Biochemist: The target is a FeoA family protein from Nostocales: MFTPFSFTGCSLELLKPGEKGIIISCKTQDESIRKKLISMGITTGNSIILEQQFPSLIVKFNNISMTIDRQTARAIYVRVVDG

The starting binder is a nanobody, numbered sequentially along its chain: EVQLVESGGGLVQPGGSLRLSCAASGRTFSIRMMAWFRQAPGQEREFVAGIHLTYGLELYADSVRGRFTNSRDNSKNTLYLQMNSLRAEDTAVYYCAAAYSPIVKFVTLPSKWDYWGQGTLVTVSS

In silico complex, binder last:
Amino acid sequence: MFTPFSFTGCSLELLKPGEKGIIISCKTQDESIRKKLISMGITTGNSIILEQQFPSLIVKFNNISMTIDRQTARAIYVRVVDG
Amino acid sequence: EVQLVESGGGLVQPGGSLRLSCAASGRTFSIRMMAWFRQAPGQEREFVAGIHLTYGLELYADSVRGRFTNSRDNSKNTLYLQMNSLRAEDTAVYYCAAAYSPIVKFVTLPSKWDYWGQGTLVTVSS
């Protein structure tokens, strides 16, 4: 069953380690961040997992782990999926 | 018309270290991403580590994260792979690959890479 609280979403930066999200939007006015998101293939509907919050953000996207800066992670909005 | 030449492979004991180099030559100005793949006998070529040259994004397969580190010469012609804490399962031929317009989403697919080196053998055994 899909939970309705997922409509509002949250920033990827704020997920807990181990949480999975479905990307619902990207919000940034910074052209360099926008281009980075495009080169990553970040699009609505893709899933992403926050693996580590500290000392740096590590995410898993399409089965590859990568370090992501907080400014870029802040621009990605996700609906947290029930685990 | 890009040529990739790997070097630095060899025989090493478990727990040891090696540093691989990939020298790129030719029309390299359009290359946006470089990576290391490896292939053990009887297995498919698998992604190991990569770097997006424009954005500096560093990417690692789970099996090597924390042990292997990408780096490059600031001249942009040479990619390095520092391999630490080597294990027997790291034994493989290591290939350098380059792509002129990859999307990080697809980096594990060998078909998405435009240029390949001939490989350098790494053997980890006691």

How does it sit?

Structural biologist: Every structure and effect here is computed, with no experimental confirmation. The binder spans a target helix and strand. At the helix, binder Y55 in CDR2 lies against K35, K36 and S39, while V104 and K105 in CDR3 make backbone hydrogen bonds with S39 and M40. Along the strand, binder F47, L59 and T108 cover I64, and Y60 pairs with the backbone of S65. Binder D62 and R65 form salt bridges with target K60 and E51, respectively.

Biochemist: Do E58P and L59R together hurt or help binding?

Structural biologist: They hurt predicted binding badly, leaving no reliable pose. In CDR2, binder L59 covers target I64 and M66, and E58 skims the same strand. Arginine puts a charge on that hydrophobic patch, and proline removes a backbone hydrogen bond donor. Either could be responsible.

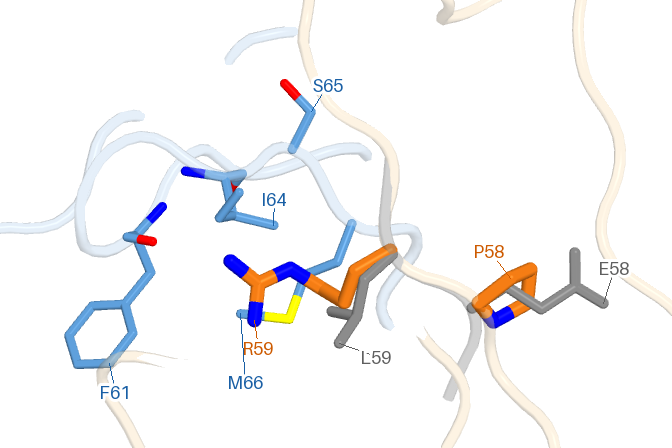
Binder E58P and L59R overlaid on the earlier pose near target I64, S65 and M66, with old side chains gray, new ones orange and target residues blue. In every panel, a dashed line is a polar contact in that particular model; some don't hold up in repeat predictions, and the text doesn't count them.

Biochemist: Does the design with Y55K, P102E and I103M enhance binding?

Structural biologist: No, predicted binding falls sharply, and the placement becomes uncertain. Binder P102 and I103 in CDR3 only brush the target, whereas Y55 rests against the helix. A lysine beside target K35 and K36 may be repelled, though the three replacements cannot be separated.

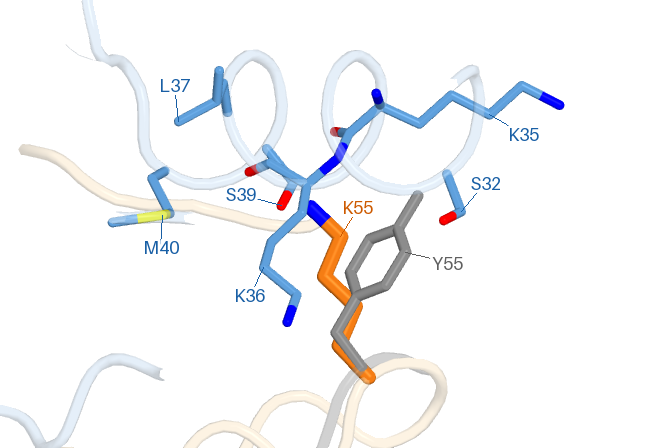
Binder Y55K overlaid on the earlier pose near target K35, K36 and S39.

Biochemist: What do Y55A and I103T do to binding?

Structural biologist: They greatly weaken it in the prediction, with no dependable pose. Alanine removes the binder's ring from the target helix, a plausible cost even without added charge. Threonine also makes the lightly touching position 103 more polar.

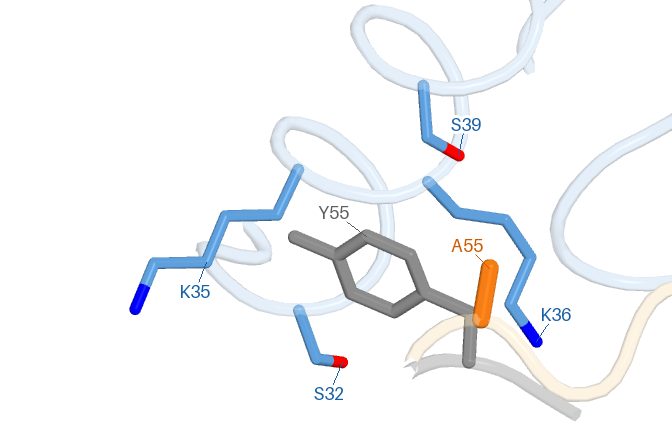
Binder Y55A with target K35, K36 and S39.

Biochemist: Imagine a design with Y55H, E58D, L59G and K105Q. How would its affinity compare?

Structural biologist: Predicted affinity is far lower, and no convincing complex forms. The binder's ring at the helix shrinks, glycine strips the cover from target I64 and M66, and glutamine replaces a lysine lying against target F61 and N62. No single cause stands out.

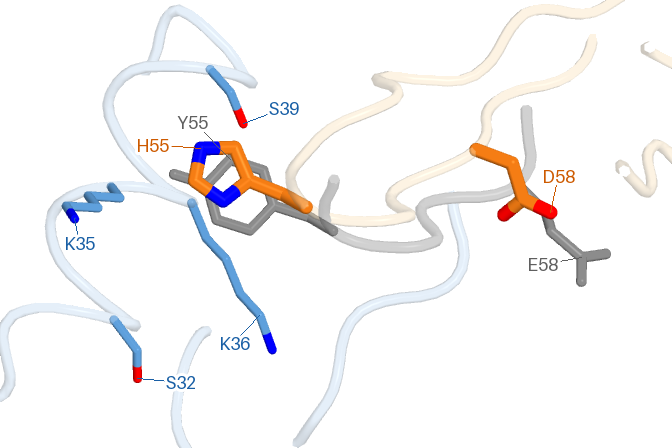
Binder Y55H and E58D, with target K35, K36 and S39.

Biochemist: Do H52N and T108I improve affinity?

Structural biologist: Yes, predicted affinity improves, making this the best design so far. Binder 108 in CDR3 still meets target I64, and isoleucine may suit that nonpolar partner better than threonine. In CDR2, N52 gives up histidine's faint contact with target S39, while binder P102 and V104 gain hydrogen bonds to that serine. Credit is unresolved, and both replacements carry forward.

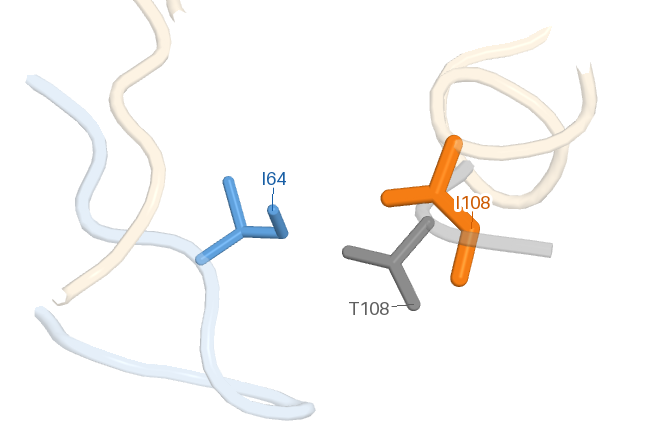
Binder T108I beside target I64.

Biochemist: Do Y55W, L59Y, I103T and V104A hurt or help?

Structural biologist: They hurt severely in the prediction, which finds no trustworthy pose. Larger rings at binder 55 and 59 might crowd the target helix and strand, while alanine trims the valine resting on target M40.

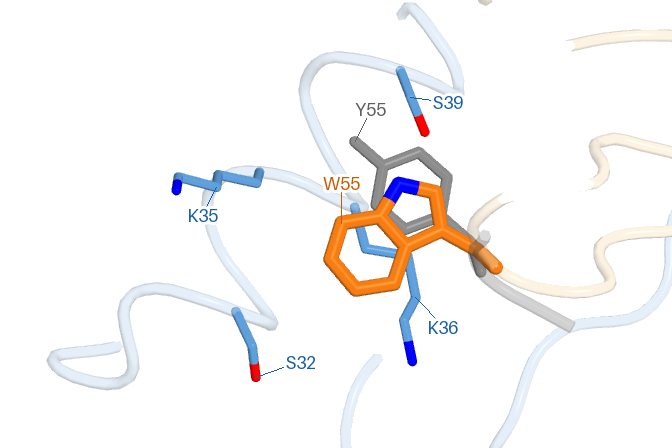
Binder Y55W with target K35, K36 and S39.

Biochemist: Does I103D alone enhance binding?

Structural biologist: No, predicted binding is essentially unaltered, so it is not kept. Aspartate grazes target S39 just as isoleucine does, suggesting that this position needs no hydrophobic side chain. Binder K105 gains a hydrogen bond to the backbone of target I38, without a clear benefit.

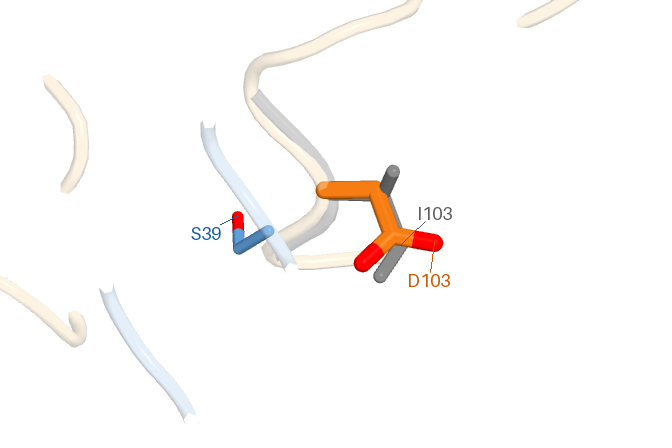
Binder I103D beside target S39.

Biochemist: What do G56M, L57V, I103D and S111E do?

Structural biologist: They strengthen predicted binding, and all four enter the best design so far. In CDR2, valine loosens the contact that L57 has with target K36 and M40, and position 56 still only brushes T67. In CDR3, E111 has no lasting contact. The bond from binder K105 to target I38 reappears, but it also comes with I103D alone, so the contacts do not explain the gain.

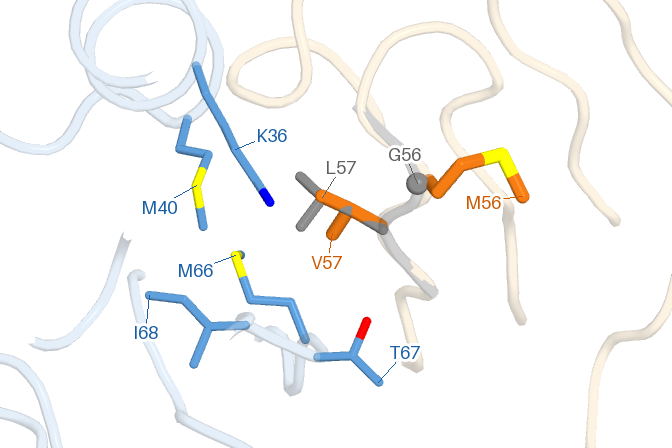
Binder L57V and G56M with target K36, M40, M66 and T67.

Biochemist: Suppose we add N52S and V104F. How would affinity compare?

Structural biologist: Predicted affinity is lower. Binder 52 stays clear of the target either way. F104 lies against target S39 and M40 but loses valine's hydrogen bonds to S39 and its contact with M66, and binder K105 loses its bond to I38. The bulky ring may push the loop out of place, though N52S could contribute.

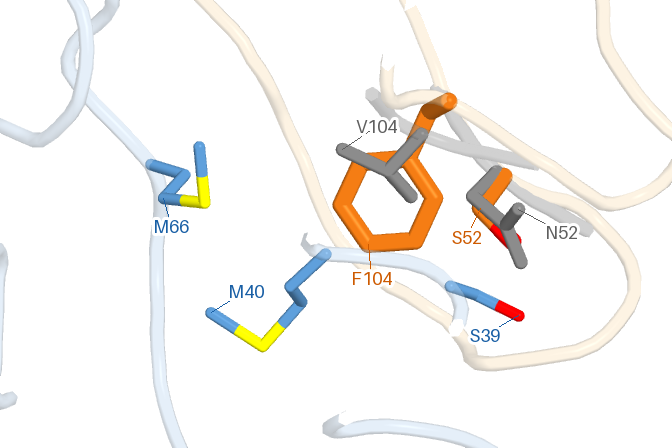
Binder V104F and N52S with target S39, M40 and M66.

Biochemist: Does M56E improve affinity?

Structural biologist: Yes, computed affinity rises, giving a new best design so far. Glutamate, like methionine, hardly reaches target T67, but neighboring binder Y55 gains a backbone hydrogen bond to target K36. The benefit may be indirect, through the loop's position or a distant attraction to the helix lysines.

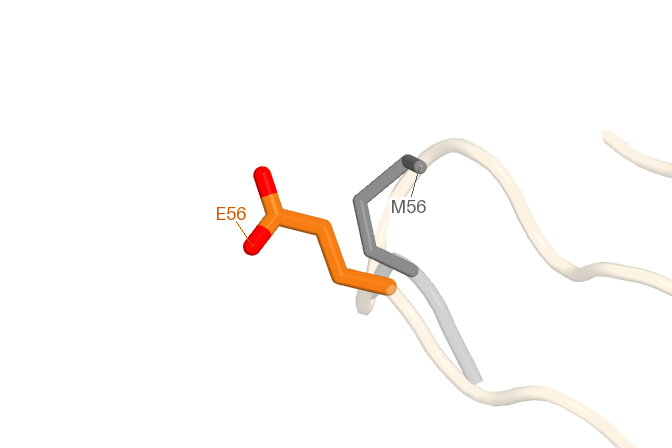
Binder M56E, with no target residue close enough to be drawn.

Biochemist: Do M33G, A99G and K105R hurt or help?

Structural biologist: They help predicted binding, and all three join the best design so far. Binder 33 in CDR1 and 99 in CDR3 make no steady contact before or after. R105 lacks lysine's bond to target I38 but keeps a backbone bond with S39 and extends its packing from G41 to S39 and M40. Binder V104 settles against S39, although it leaves M66, and it and P102 each lose a hydrogen bond to S39. Arginine's broader contact may help, but so might the glycines, by letting the loops adjust.

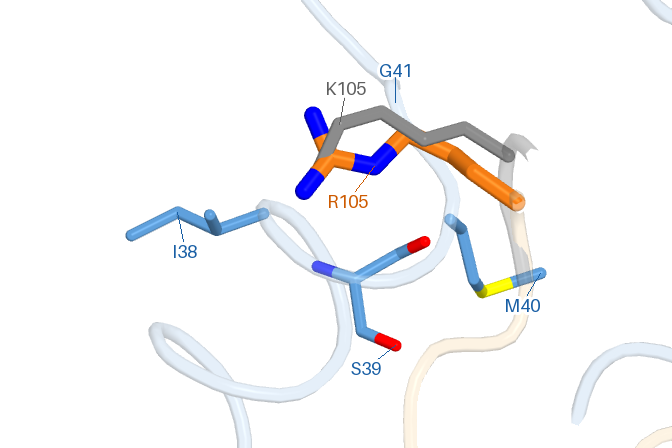
Binder K105R with target I38, S39, M40 and G41.

Biochemist: Does the design with E58L and S101N enhance binding?

Structural biologist: No, it greatly reduces predicted binding. By now binder E58 lies against target T67 and bonds to it through the backbone, and leucine preserves those contacts. Binder 101 in CDR3 stays off the target, yet V104 loses its hydrogen bond to target S39. That seems a small change for so large a drop.

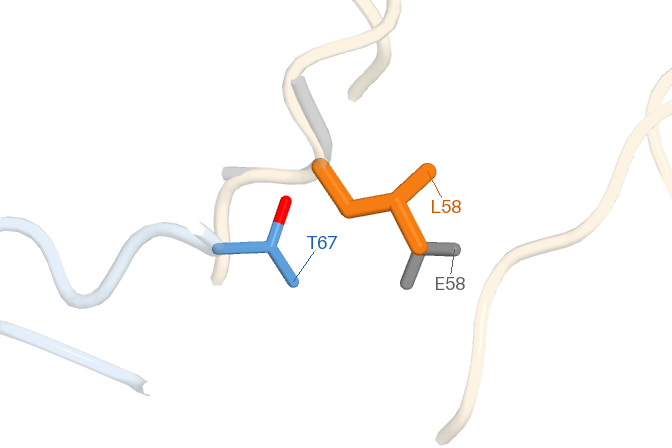
Binder E58L beside target T67.

Biochemist: What do Y55F, V57I, V104D and R105A do?

Structural biologist: They weaken predicted binding drastically, and the pose is unreliable. Binder 55 loses its hydroxyl, and 57, now resting on target M40 and M66, grows. Aspartate brings a charge to target M40, while alanine removes arginine's packing at the helix end. Any of these might matter.

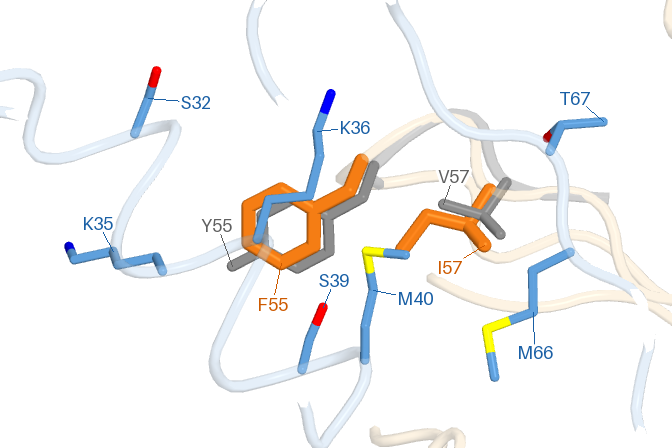
Binder Y55F and V57I with target K35, K36, S39, M40 and M66.

Biochemist: Picture F29S, E58L, L109R and K112E together. How would affinity compare?

Structural biologist: Expected affinity is much lower, with no credible placement. Of these binder positions, only 58 has a steady target contact, at T67. The replacements at 29 in CDR1 and at 109 and 112 in CDR3 could also disturb the loops from within.

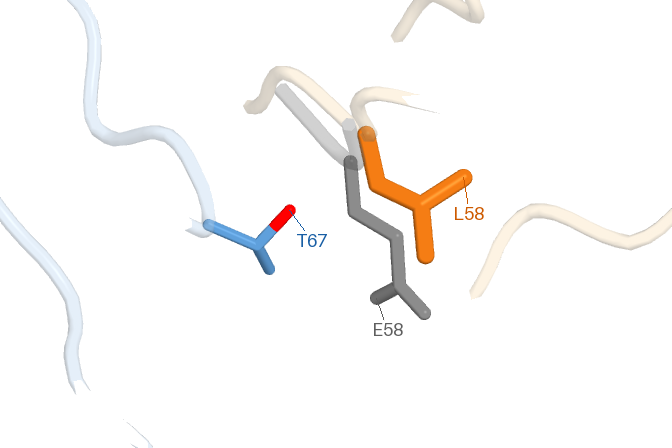
Binder E58L with target T67.

Biochemist: Does Y55R improve affinity?

Structural biologist: No, predicted affinity plummets, and this replacement alone is enough to leave the pose in doubt. The binder's tyrosine lies along target K35, K36 and S39. Arginine probably fits that surface less well and brings positive charge close to both lysines.

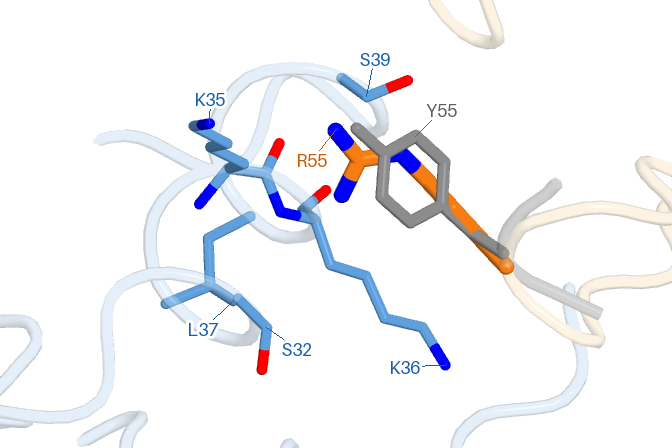
Binder Y55R overlaid on the earlier pose near target K35, K36 and S39.

Biochemist: Do F29S, N52H, E58A and R105M hurt or help?

Structural biologist: They hurt predicted binding heavily, and the binder shifts. M105 gives up arginine's hold on target S39, M40 and G41 and merely brushes N62. Binder A58 keeps its backbone bonds to target T67 but loses the packing, while 29 and 52 remain out of contact. Both lost contacts are plausible causes.

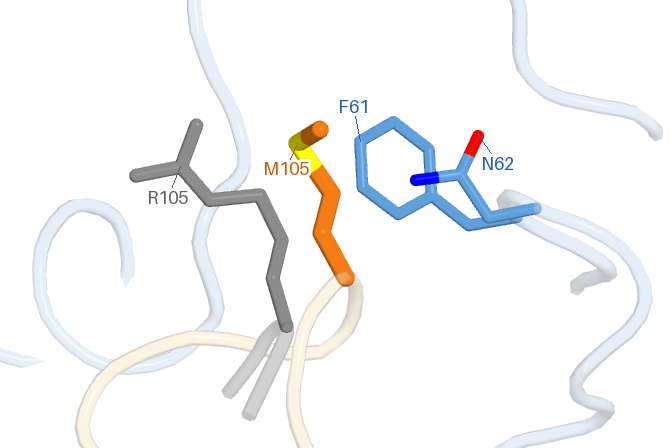
Binder R105M near target F61 and N62, with the old binder overlaid on the new pose.

Biochemist: Does E58L alone enhance binding?

Structural biologist: No, predicted binding drops steeply, so this replacement could account for the losses in the other designs containing it. The contacts with target T67 all survive and offer no explanation. Glutamate's charge or polarity may matter in a way they miss.

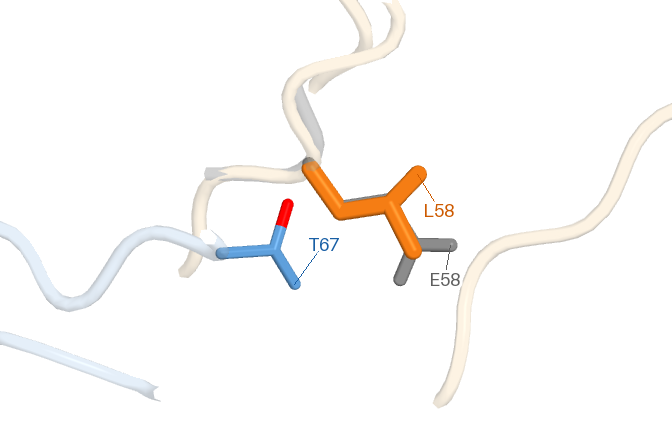
Binder E58L next to target T67.

Biochemist: Which design is best overall?

Structural biologist: The one combining M33G, H52N, G56E, L57V, A99G, I103D, K105R, T108I and S111E. It has a confidently modelled interface and far better predicted binding than the start.

Its sequence is: EVQLVESGGGLVQPGGSLRLSCAASGRTFSIRGMAWFRQAPGQEREFVAGINLTYEVELYADSVRGRFTNSRDNSKNTLYLQMNSLRAEDTAVYYCAAGYSPDVRFVILPEKWDYWGQGTLVTVSS

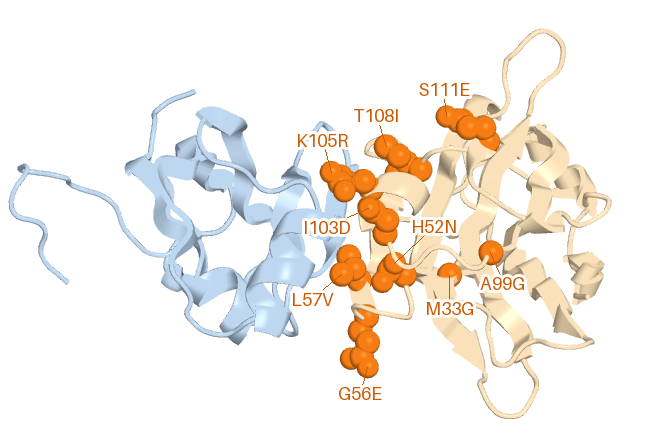
The final complex, with the target pale blue, the binder pale orange and side chains that differ from the start as orange spheres.

Biochemist: What does this target want from a binder?

Structural biologist: The predictions favor holding the helix and strand together. At the helix, they favor binder tyrosine 55 against target K35, K36 and S39, a compact valine 104 on M40, and arginine 105 across S39 to G41. Along the strand, they favor nonpolar binder side chains at 47, 57, 59 and 108 over target I64 and M66, with backbone pairing from binder 58 and 60 to target T67 and S65. Binder D62 and R65 retain their salt bridges, though neither is varied.

Single replacements support glutamate at binder 56, tolerate aspartate at 103, and argue against arginine at 55 and leucine at 58. Evidence from combined replacements is less certain, but suggests avoiding other departures from Y55, E58 and L59, bulk or charge at 104, and loss of the long basic side chain at 105.